The target is a MarR-family DNA-binding transcriptional regulator from Actinomycetes.

Target sequence: MSDDAHERSLASRLRLAVVRLNRKLRAQRAGEGVSLTQISALSTLRKCGALTPGQLAAKEGVQPPSMTRVIAALEERGYVERRPHPTDGRQAIVEVSAAGHAYVQETISAREAWLDEKLAELSAEERVTLSRAAEIIDRMAGN

Starting binder sequence: SSSSSSSSSESSLLLLLLQLLMMLAAWDFLIQNAPAAILLEAESAWDEFDSAAEDEDDVDEDELEEAFDRFMELVEEVREAEEDDD

Backbone model:
């Protein structure tokens, strides 16, 4: 009989470790309380430029009342601004503010920054161990 | 077809690990480029993948593959839309 229930299996331990690490990495973003819908709307406005709320809702695939709430939340945080539509003064356009641009940049890099920070906390021996593990995994994948 | 040893279990684990890494690599792209409707669906597919992968007894391979395929279809949909816009 094996004393470790066959190491509870190395495969199982590695699987759970990677799943947990991936969950942490996916969760990394700047600030608290900013939803994925809010971040997506900011990213779309950054790429497309200023849009009416209706145009943004259509691009985001969400209902107009939901987009109205998203825009209001972003406006309250200072990440977007409303301006009069250039050719129809009854409409408004929504544009990313300077603070909104900075937030998007921080969120794009937050995962890499978190990972870099965690790796920097490792000892030299731990870095060698991880490097060897990466080589082993590459070989198992056929590289 | 199947080899004759336990190495196919290890290959299955390796596929699962690669699937996780592929989803993580695509996530930055989705955050930057996906409309909210697609991003939320992709997050849901990833949550289902994680749930299936965390089964204490046995991994539910059908749920894993279904969730992974759904996630990657959403990624491809966004990639195609980006190529048309650029």
């Amino acid at each position: 009989m094996s004393d470790d229930a066959h190491e509870r299996s190395l495969a199982s331990r590695l699987r759970l470790a990677v799943v947990r690490l991936n969950r942490k990495l996916r969760a990394q973003r700047a600030g608290e309380g900013v939803s994925l819908t809010q971040i997506s709307a900011l990213s779309t406005l950054r790429k497309c430029g200023a849009l009416t709320p209706g145009q943004l809702a259509a691009k985001e695939g969400v209902q107009p009342p939901s987009m109205t709430r998203v825009i209001a939340a972003l406006e309250e945080r200072g990440y977007v601004e409303r301006r009069p539509h250039p050719t129809d003064g009854r409409q408004a356009i929504v544009e990313v503010s300077a603070a909104g641009h900075a937030y998007v940049q921080e969120t794009i890099s937050a995962r890499e920054a978190w990972l870099d920070e965690k790796l920097a906390e490792l000892s030299a021996e731990e870095r060698v161990t991880l490097s060897r593990a990466a080589e082993i995994i590459d070989r198992m994948a056929g590289n | 077809s199947s080899s004759s040893s336990s190495s196919s279990s290890e290959s299955s684990l390796l596929l699962l690990l690669l699937q996780l890494l592929m989803m993580l690599a695509a996530w930055d792209f989705l955050i930057q480029n996906a409309p909210a409707a697609i991003l939320l669906e992709a997050e849901s597919a990833w949550d289902e993948f994680d749930s299936a992968a965390e089964d204490e007894d046995d991994v539910d391979e059908d749920e894993l593959e279904e969730a992974f395929d759904r996630f990657m279809e959403l990624v491809e949909e966004v990639r195609e839309a980006e190529e048309d816009d650029d």

Every structure and every change in binding described here is computed, not measured.

## Variant 1: L24R and E82Q

In the binder's first helix, Leu24 packs against the target's Leu25 and Arg111; in its third, Glu82 forms a salt bridge with target Lys47. Is this variant a stronger or weaker binder than the parent sequence, here the starting design?

Prediction: Much weaker, so the parent stays. Arg24 puts a positive charge beside target Arg111, and Gln82 makes no lasting contact. Repulsion probably contributes, though the mutations are not separated.

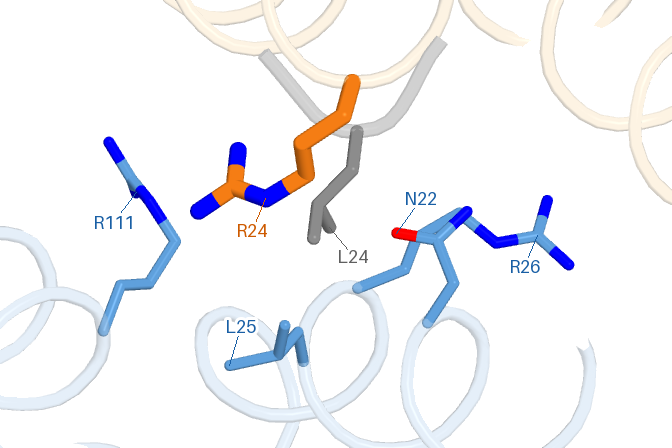
L24R near target Asn22, Leu25, Arg26 and Arg111, with the old side chain gray, the new one orange and target residues blue. The close-ups each come from a single predicted structure, whose polar contacts are dashed; the discussion ignores those that don't recur across predictions.

## Variant 2: D55Q and E82V

The binder's loop residue Asp55 grazes target Arg15, while Glu82 pairs with target Lys47. Should we worry that these mutations will wreck binding?

Prediction: No, binding looks about the same, and the parent stays. Gln55 makes a backbone hydrogen bond with Arg15, while Val82 only brushes Lys47. The salt bridge may be dispensable, or the new bond may offset its loss.

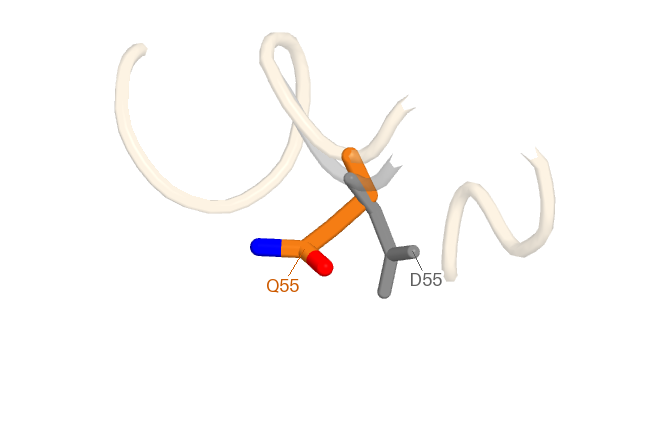
D55Q, with no target residue close enough to draw.

## Variant 3: W27D and A53E

Trp27, in the binder's first helix, rests against target Arg26 and Leu36. Ala53, in its second, has a backbone hydrogen bond with target Arg15. How would you summarise the consequence for binding?

Prediction: Greatly reduced binding; both mutations are dropped. The complex cannot be modelled with confidence, so no new contacts can be described. Replacing a broad aromatic surface with a small charged group is one plausible cause.

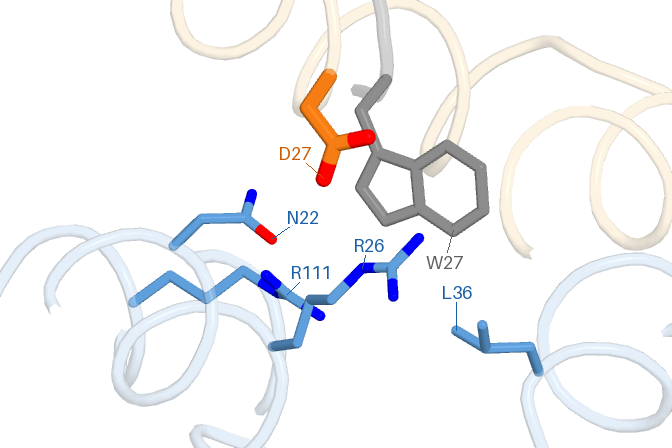
W27D with target Asn22, Arg26, Leu36 and Arg111.

## Variant 4: W46Y

Trp46, in the binder's second helix, lies against target Arg26. What is the verdict on tyrosine here?

Prediction: Favourable: binding improves, and this becomes the parent sequence. Tyr46 keeps the Arg26 packing and adds a hydrogen bond to target Asn22, while binder Asp50 gains a salt bridge with Arg26. Tyrosine probably suits this spot because it combines a flat ring for the arginine with a hydroxyl that can reach a polar neighbour.

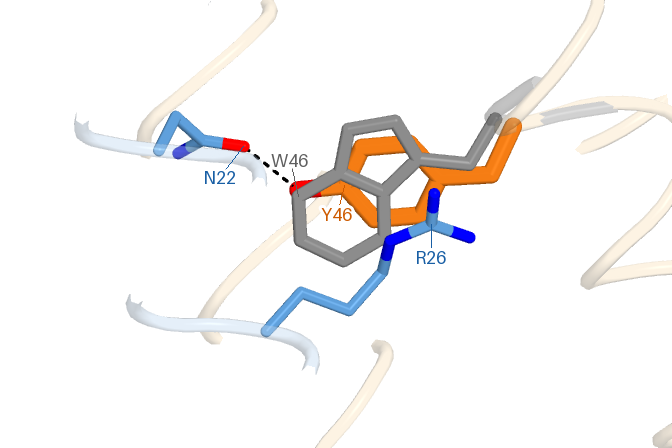
W46Y with target Asn22 and Arg26.

## Variant 5: L24Y and V59A

Binder Leu24 now touches target Leu25, Arg26 and Arg111, and loop residue Val59 leans on target Arg15. Can these mutations be regarded as beneficial?

Prediction: No, they are detrimental, and the parent stays. Tyr24 hydrogen-bonds to Arg111 but no longer packs on Arg26, and Ala59 scarcely reaches Arg15. The new bond apparently cannot repay the lost packing.

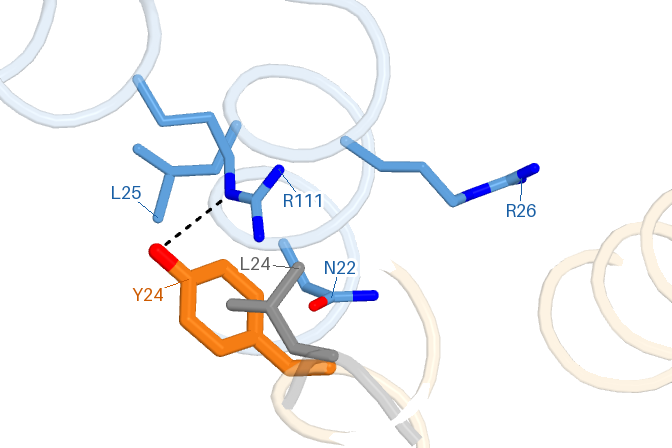
L24Y with target Asn22, Leu25, Arg26 and Arg111.

## Variant 6: L14Y and Y46Q

Leu14, in the binder's first helix, contacts target Met140, while Tyr46 engages target Asn22 and Arg26. Which describes this variant better, a stronger binder than the parent or a weaker one?

Prediction: A far weaker one, so neither mutation is kept. Tyr14 still meets Met140 and Gln46 still meets Arg26, but the Asn22 hydrogen bond disappears. Losing that bond and the ring is a likely cost, although Tyr14 may share the blame.

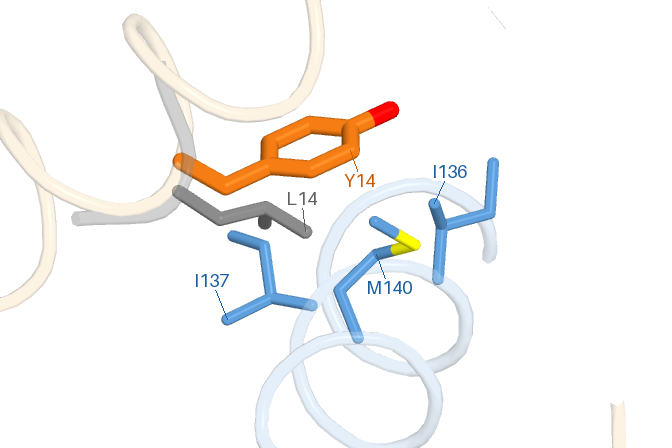
L14Y with target Ile136, Ile137 and Met140, the old binder laid onto the new pose.

## Variant 7: Y46Q and D47Q

Binder Tyr46 bonds to target Asn22 and packs against target Arg26, which also forms a salt bridge with binder Asp47. Is there reason to fear for binding?

Prediction: Yes, it worsens sharply, and the parent stays. Gln46 keeps only the Arg26 packing, and Gln47 has no stable partner. Binder Leu24 also loses contact with target Leu25 and Arg26, suggesting that the whole patch loosens without the ring and the charge.

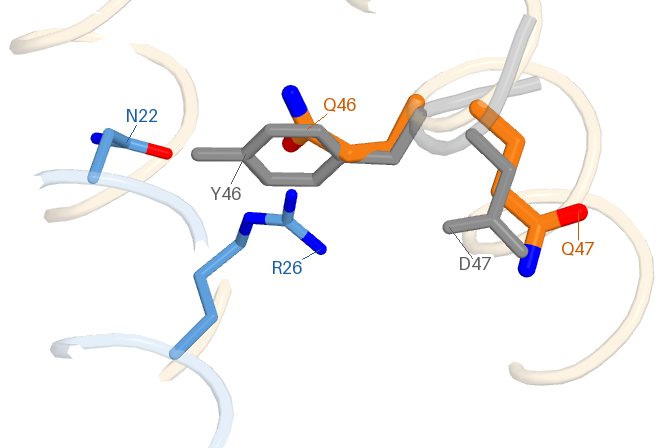
Y46Q and D47Q with target Asn22 and Arg26.

## Variant 8: L39N and E82Y

Leu39, in the binder's second helix, sits against target Leu36, and Glu82 pairs with target Lys47. How is the effect on binding best summed up?

Prediction: Reduced binding; the parent is retained. Asn39 still touches Leu36 and hydrogen-bonds to target Ser40, but binder Ala34 loses its backbone bond with that serine. Tyr82 hardly touches Lys47. A polar amide may be a poorer neighbour for Leu36 than leucine is.

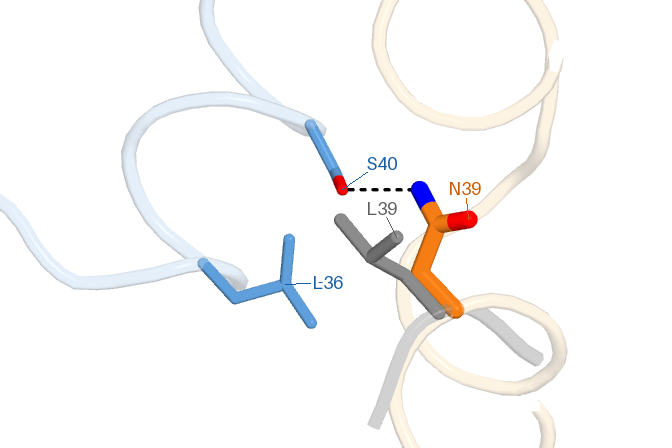
L39N with target Leu36 and Ser40.

## Variant 9: L21S and V59P

Leu21, in the binder's first helix, has no persistent target contact, while Val59 packs against target Arg15. What is the verdict on this pair?

Prediction: Favourable, with improved binding, and both mutations join the parent sequence. Ser21 likewise makes no steady contact, and Pro59 keeps the Arg15 packing. Binder Glu56 and Asp57 gain backbone hydrogen bonds with target Arg8 and Arg15, respectively. Proline may stiffen the loop in a useful shape, though its effect is not isolated.

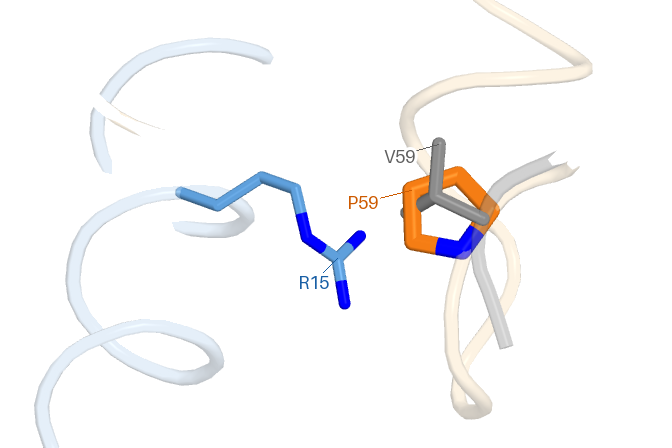
V59P with target Arg15.

## Variant 10: A34R and E82D

Ala34, in the loop between the binder's first two helices, has a backbone hydrogen bond with target Ser40. Glu82 pairs with target Lys47. Do these mutations help the binder engage its target?

Prediction: No, they are strongly detrimental and are discarded. No reliable pose emerges. Since position 82 tolerates valine in variant 2, suspicion falls on bulky Arg34 crowding the turn, but that remains an inference.

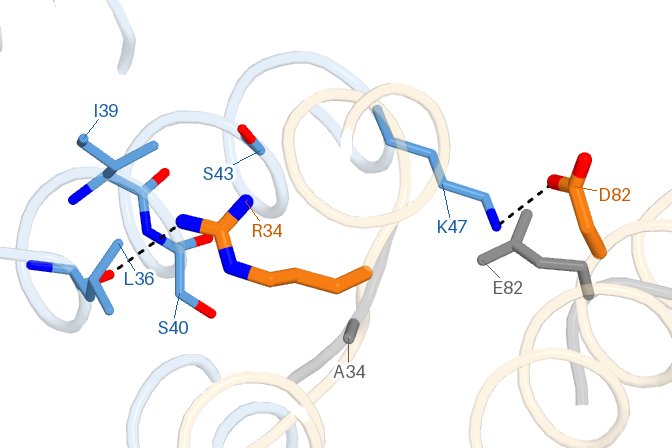
A34R and E82D with target Leu36, Ile39, Ser40, Ser43 and Lys47.

## Variant 11: L16E and N33D

In the binder's first helix, Leu16 rests on target Arg15, and Asn33 makes a backbone hydrogen bond with target Lys47. Would you expect a stronger binder or a weaker one?

Prediction: A much weaker one, leaving the parent in place. The binder's placement is too uncertain for contacts to explain the loss. Adding acids near basic target residues is evidently no guarantee of improvement.

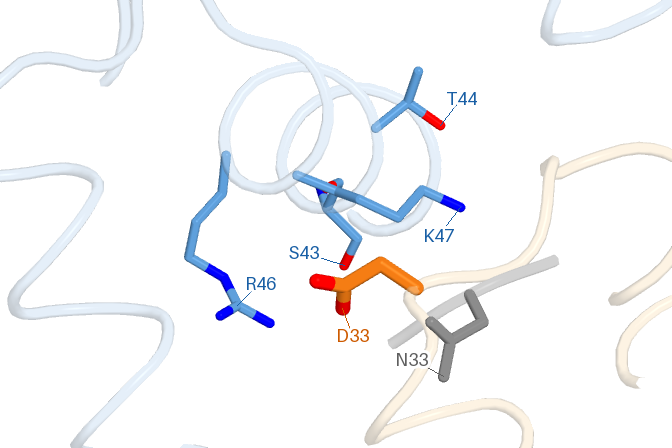
N33D with target Ser43, Thr44, Arg46 and Lys47, the variant laid onto the earlier design's pose.

## Variant 12: P35A and E56R

In the binder's loops, Pro35 touches target Glu60, and Glu56 holds target Arg8 through packing, a salt bridge and a backbone hydrogen bond. Should these mutations worry us?

Prediction: Yes, binding worsens, so the parent stays. Ala35 still touches Glu60, but Arg56 gives up Arg8 and makes a backbone bond with target Arg15 instead. Reversing the charge beside an arginine is the likeliest cost, though losing proline's rigidity could also matter.

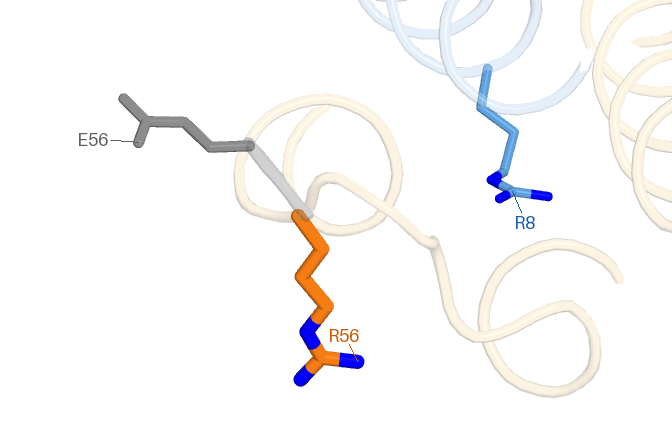
E56R with target Arg8.

## Variant 13: D50L and D55I

Asp50, in the binder's second helix, forms a salt bridge with target Arg26, and Asp55 now has a backbone hydrogen bond with target Arg15. In short, what happens to binding?

Prediction: Enhanced binding, making this the new parent sequence. Leu50 packs against target Val19 and Arg23, Ile55 keeps the backbone bond, and binder Tyr46 gains packing with target Asn22. Covering valine and the arginine's hydrocarbon stem may be worth more than the salt bridge, especially as binder Asp47 still pairs with Arg26. The credit belongs to both mutations together.

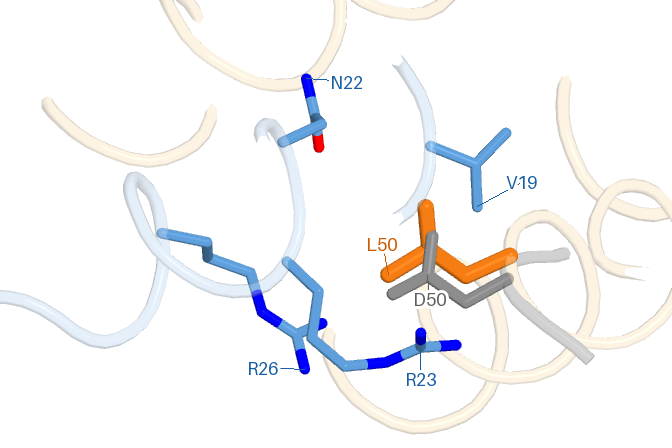
D50L with target Val19, Asn22, Arg23 and Arg26.

## Variant 14: W27Y and Q32L

Binder Trp27 packs against target Arg26 and Leu36. Gln32, in the same helix, just brushes target Ser43, Arg46, Lys47 and Ile108. What is the verdict here?

Prediction: Neutral. Binding is essentially unchanged, and the parent stays. Tyr27 keeps Arg26 but loses Leu36, Leu32 settles against Ile108, and binder Glu43 gains a salt bridge with Arg26. The gains and the loss may cancel.

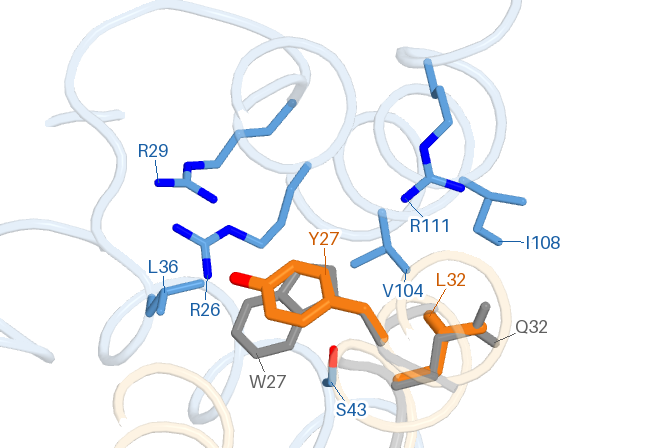
W27Y and Q32L with target Arg26, Arg29, Leu36, Ser43, Val104, Ile108 and Arg111.

## Variant 15: L16M and I31L

In the binder's first helix, Leu16 lies on target Arg15, and Ile31 has a backbone hydrogen bond with target Ser43. Can these mutations be counted as beneficial?

Prediction: No, they are inconsequential and are not carried forward. Met16 and Leu31 reproduce the same contacts, probably because each is hydrophobic and close in size to its predecessor.

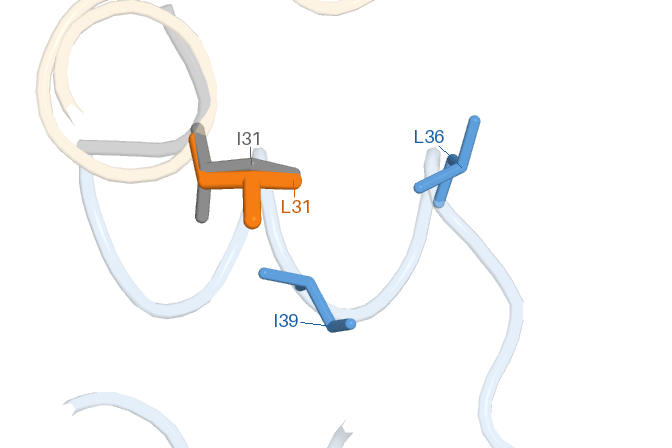
I31L with target Leu36 and Ile39.

## Variant 16: S9P and E10P

Early in the binder's first helix, Ser9 grazes target Ala11 and Glu10 has no regular partner. Is this variant stronger or weaker than the parent?

Prediction: Neither; it binds about equivalently, and the parent stays. Pro9 still grazes Ala11, and Pro10 makes no steady contact. Proline disrupts the middle of a helix but is often tolerated near its start, which may apply here.

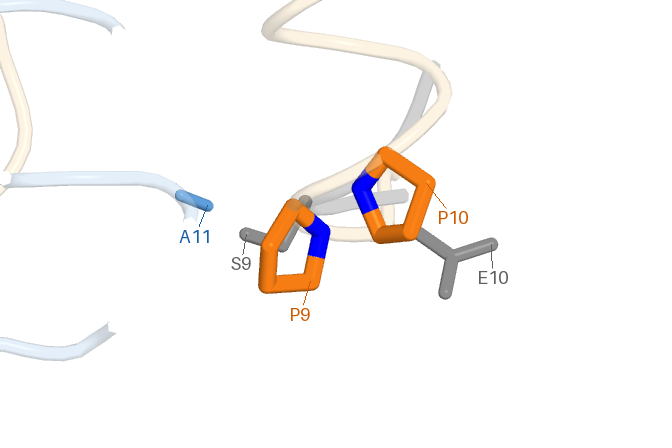
S9P and E10P with target Ala11.

## Variant 17: L24N and Y46Q

Binder Leu24 packs against target Leu25, Arg26 and Arg111, while Tyr46 touches target Arg26 and both packs and hydrogen-bonds with Asn22. Might these mutations wreck binding?

Prediction: Yes, binding falls steeply, and the parent is kept. Asn24 hydrogen-bonds to Asn22 and has a backbone bond with Arg111; Gln46 touches and bonds to Arg26. However, Leu24's packing is gone, and binder Leu20 loses target Val19 and Asn22. Polar bonds again seem a poor replacement for close packing.

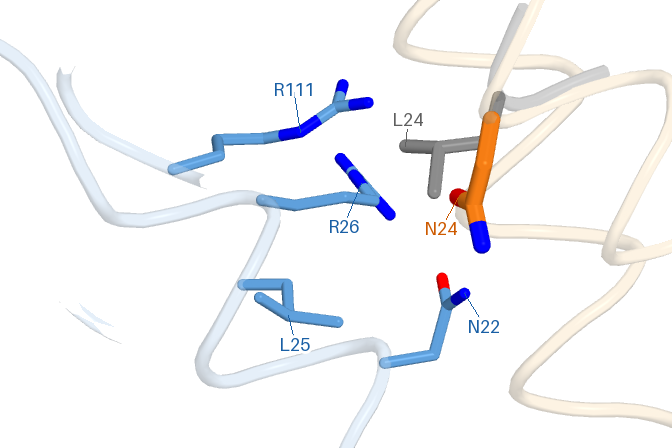
L24N with target Asn22, Leu25, Arg26 and Arg111.

## Variant 18: S5E

Ser5, in the binder's N-terminal tail, makes no lasting target contact. How would you summarise this mutation's effect?

Prediction: Essentially unaltered binding, so the parent stays. Glu5 finds no partner either, presumably because the tail lies outside the interface.

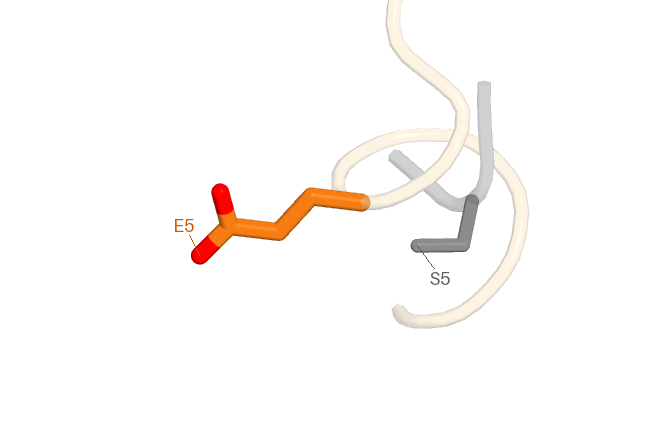
S5E, with the old binder laid onto the new pose and no target residue near enough to draw.

## What this target wants from a binder

The best design is variant 13, which carries L21S, W46Y, D50L, D55I and V59P. It is predicted to bind far better than the starting design, with a confidently modelled interface.

Final binder sequence: SSSSSSSSSESSLLLLLLQLSMMLAAWDFLIQNAPAAILLEAESAYDEFLSAAEIEDDPDEDELEEAFDRFMELVEEVREAEEDDD

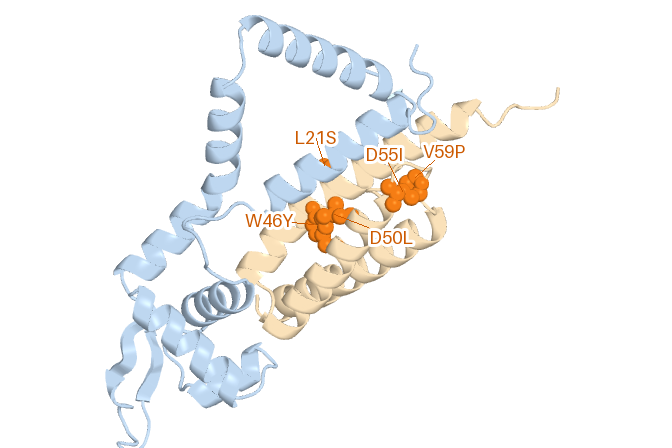
The final complex, with the target pale blue, the binder pale orange and side chains that differ from the start as orange spheres.

The predictions favor hydrophobic cover along the target's arginine-rich helix from Arg15 to Arg26, supplied by binder Leu13, Leu16, Leu17, Leu20, Leu24 and Leu50. They favor an aromatic ring at binder position 27 and tyrosine at 46, the only mutation shown to help on its own. Binder Leu39 and Leu40 cover target Leu36.

Acids appear useful where they have a definite partner: binder Asp28 with target Arg111, Asp47 with Arg26, Glu54 with Arg20 and Arg23, and Glu56 with Arg8. The models also favor keeping the binder's compact turn from Ala34 to Ala37 against target Ser40 and Glu60, and Pro59 beside target Arg15. Binder positions 5, 9 and 10 look tolerant, and the salt bridge from Glu82 may be optional.

The predictions discourage positive charge at binder positions 24 and 56, bulk at 34, acids at 16, 27 and 33, and trading Leu24, Leu39 or Tyr46 for polar amides. These warnings all come from paired mutations, so the blame on any single position remains tentative.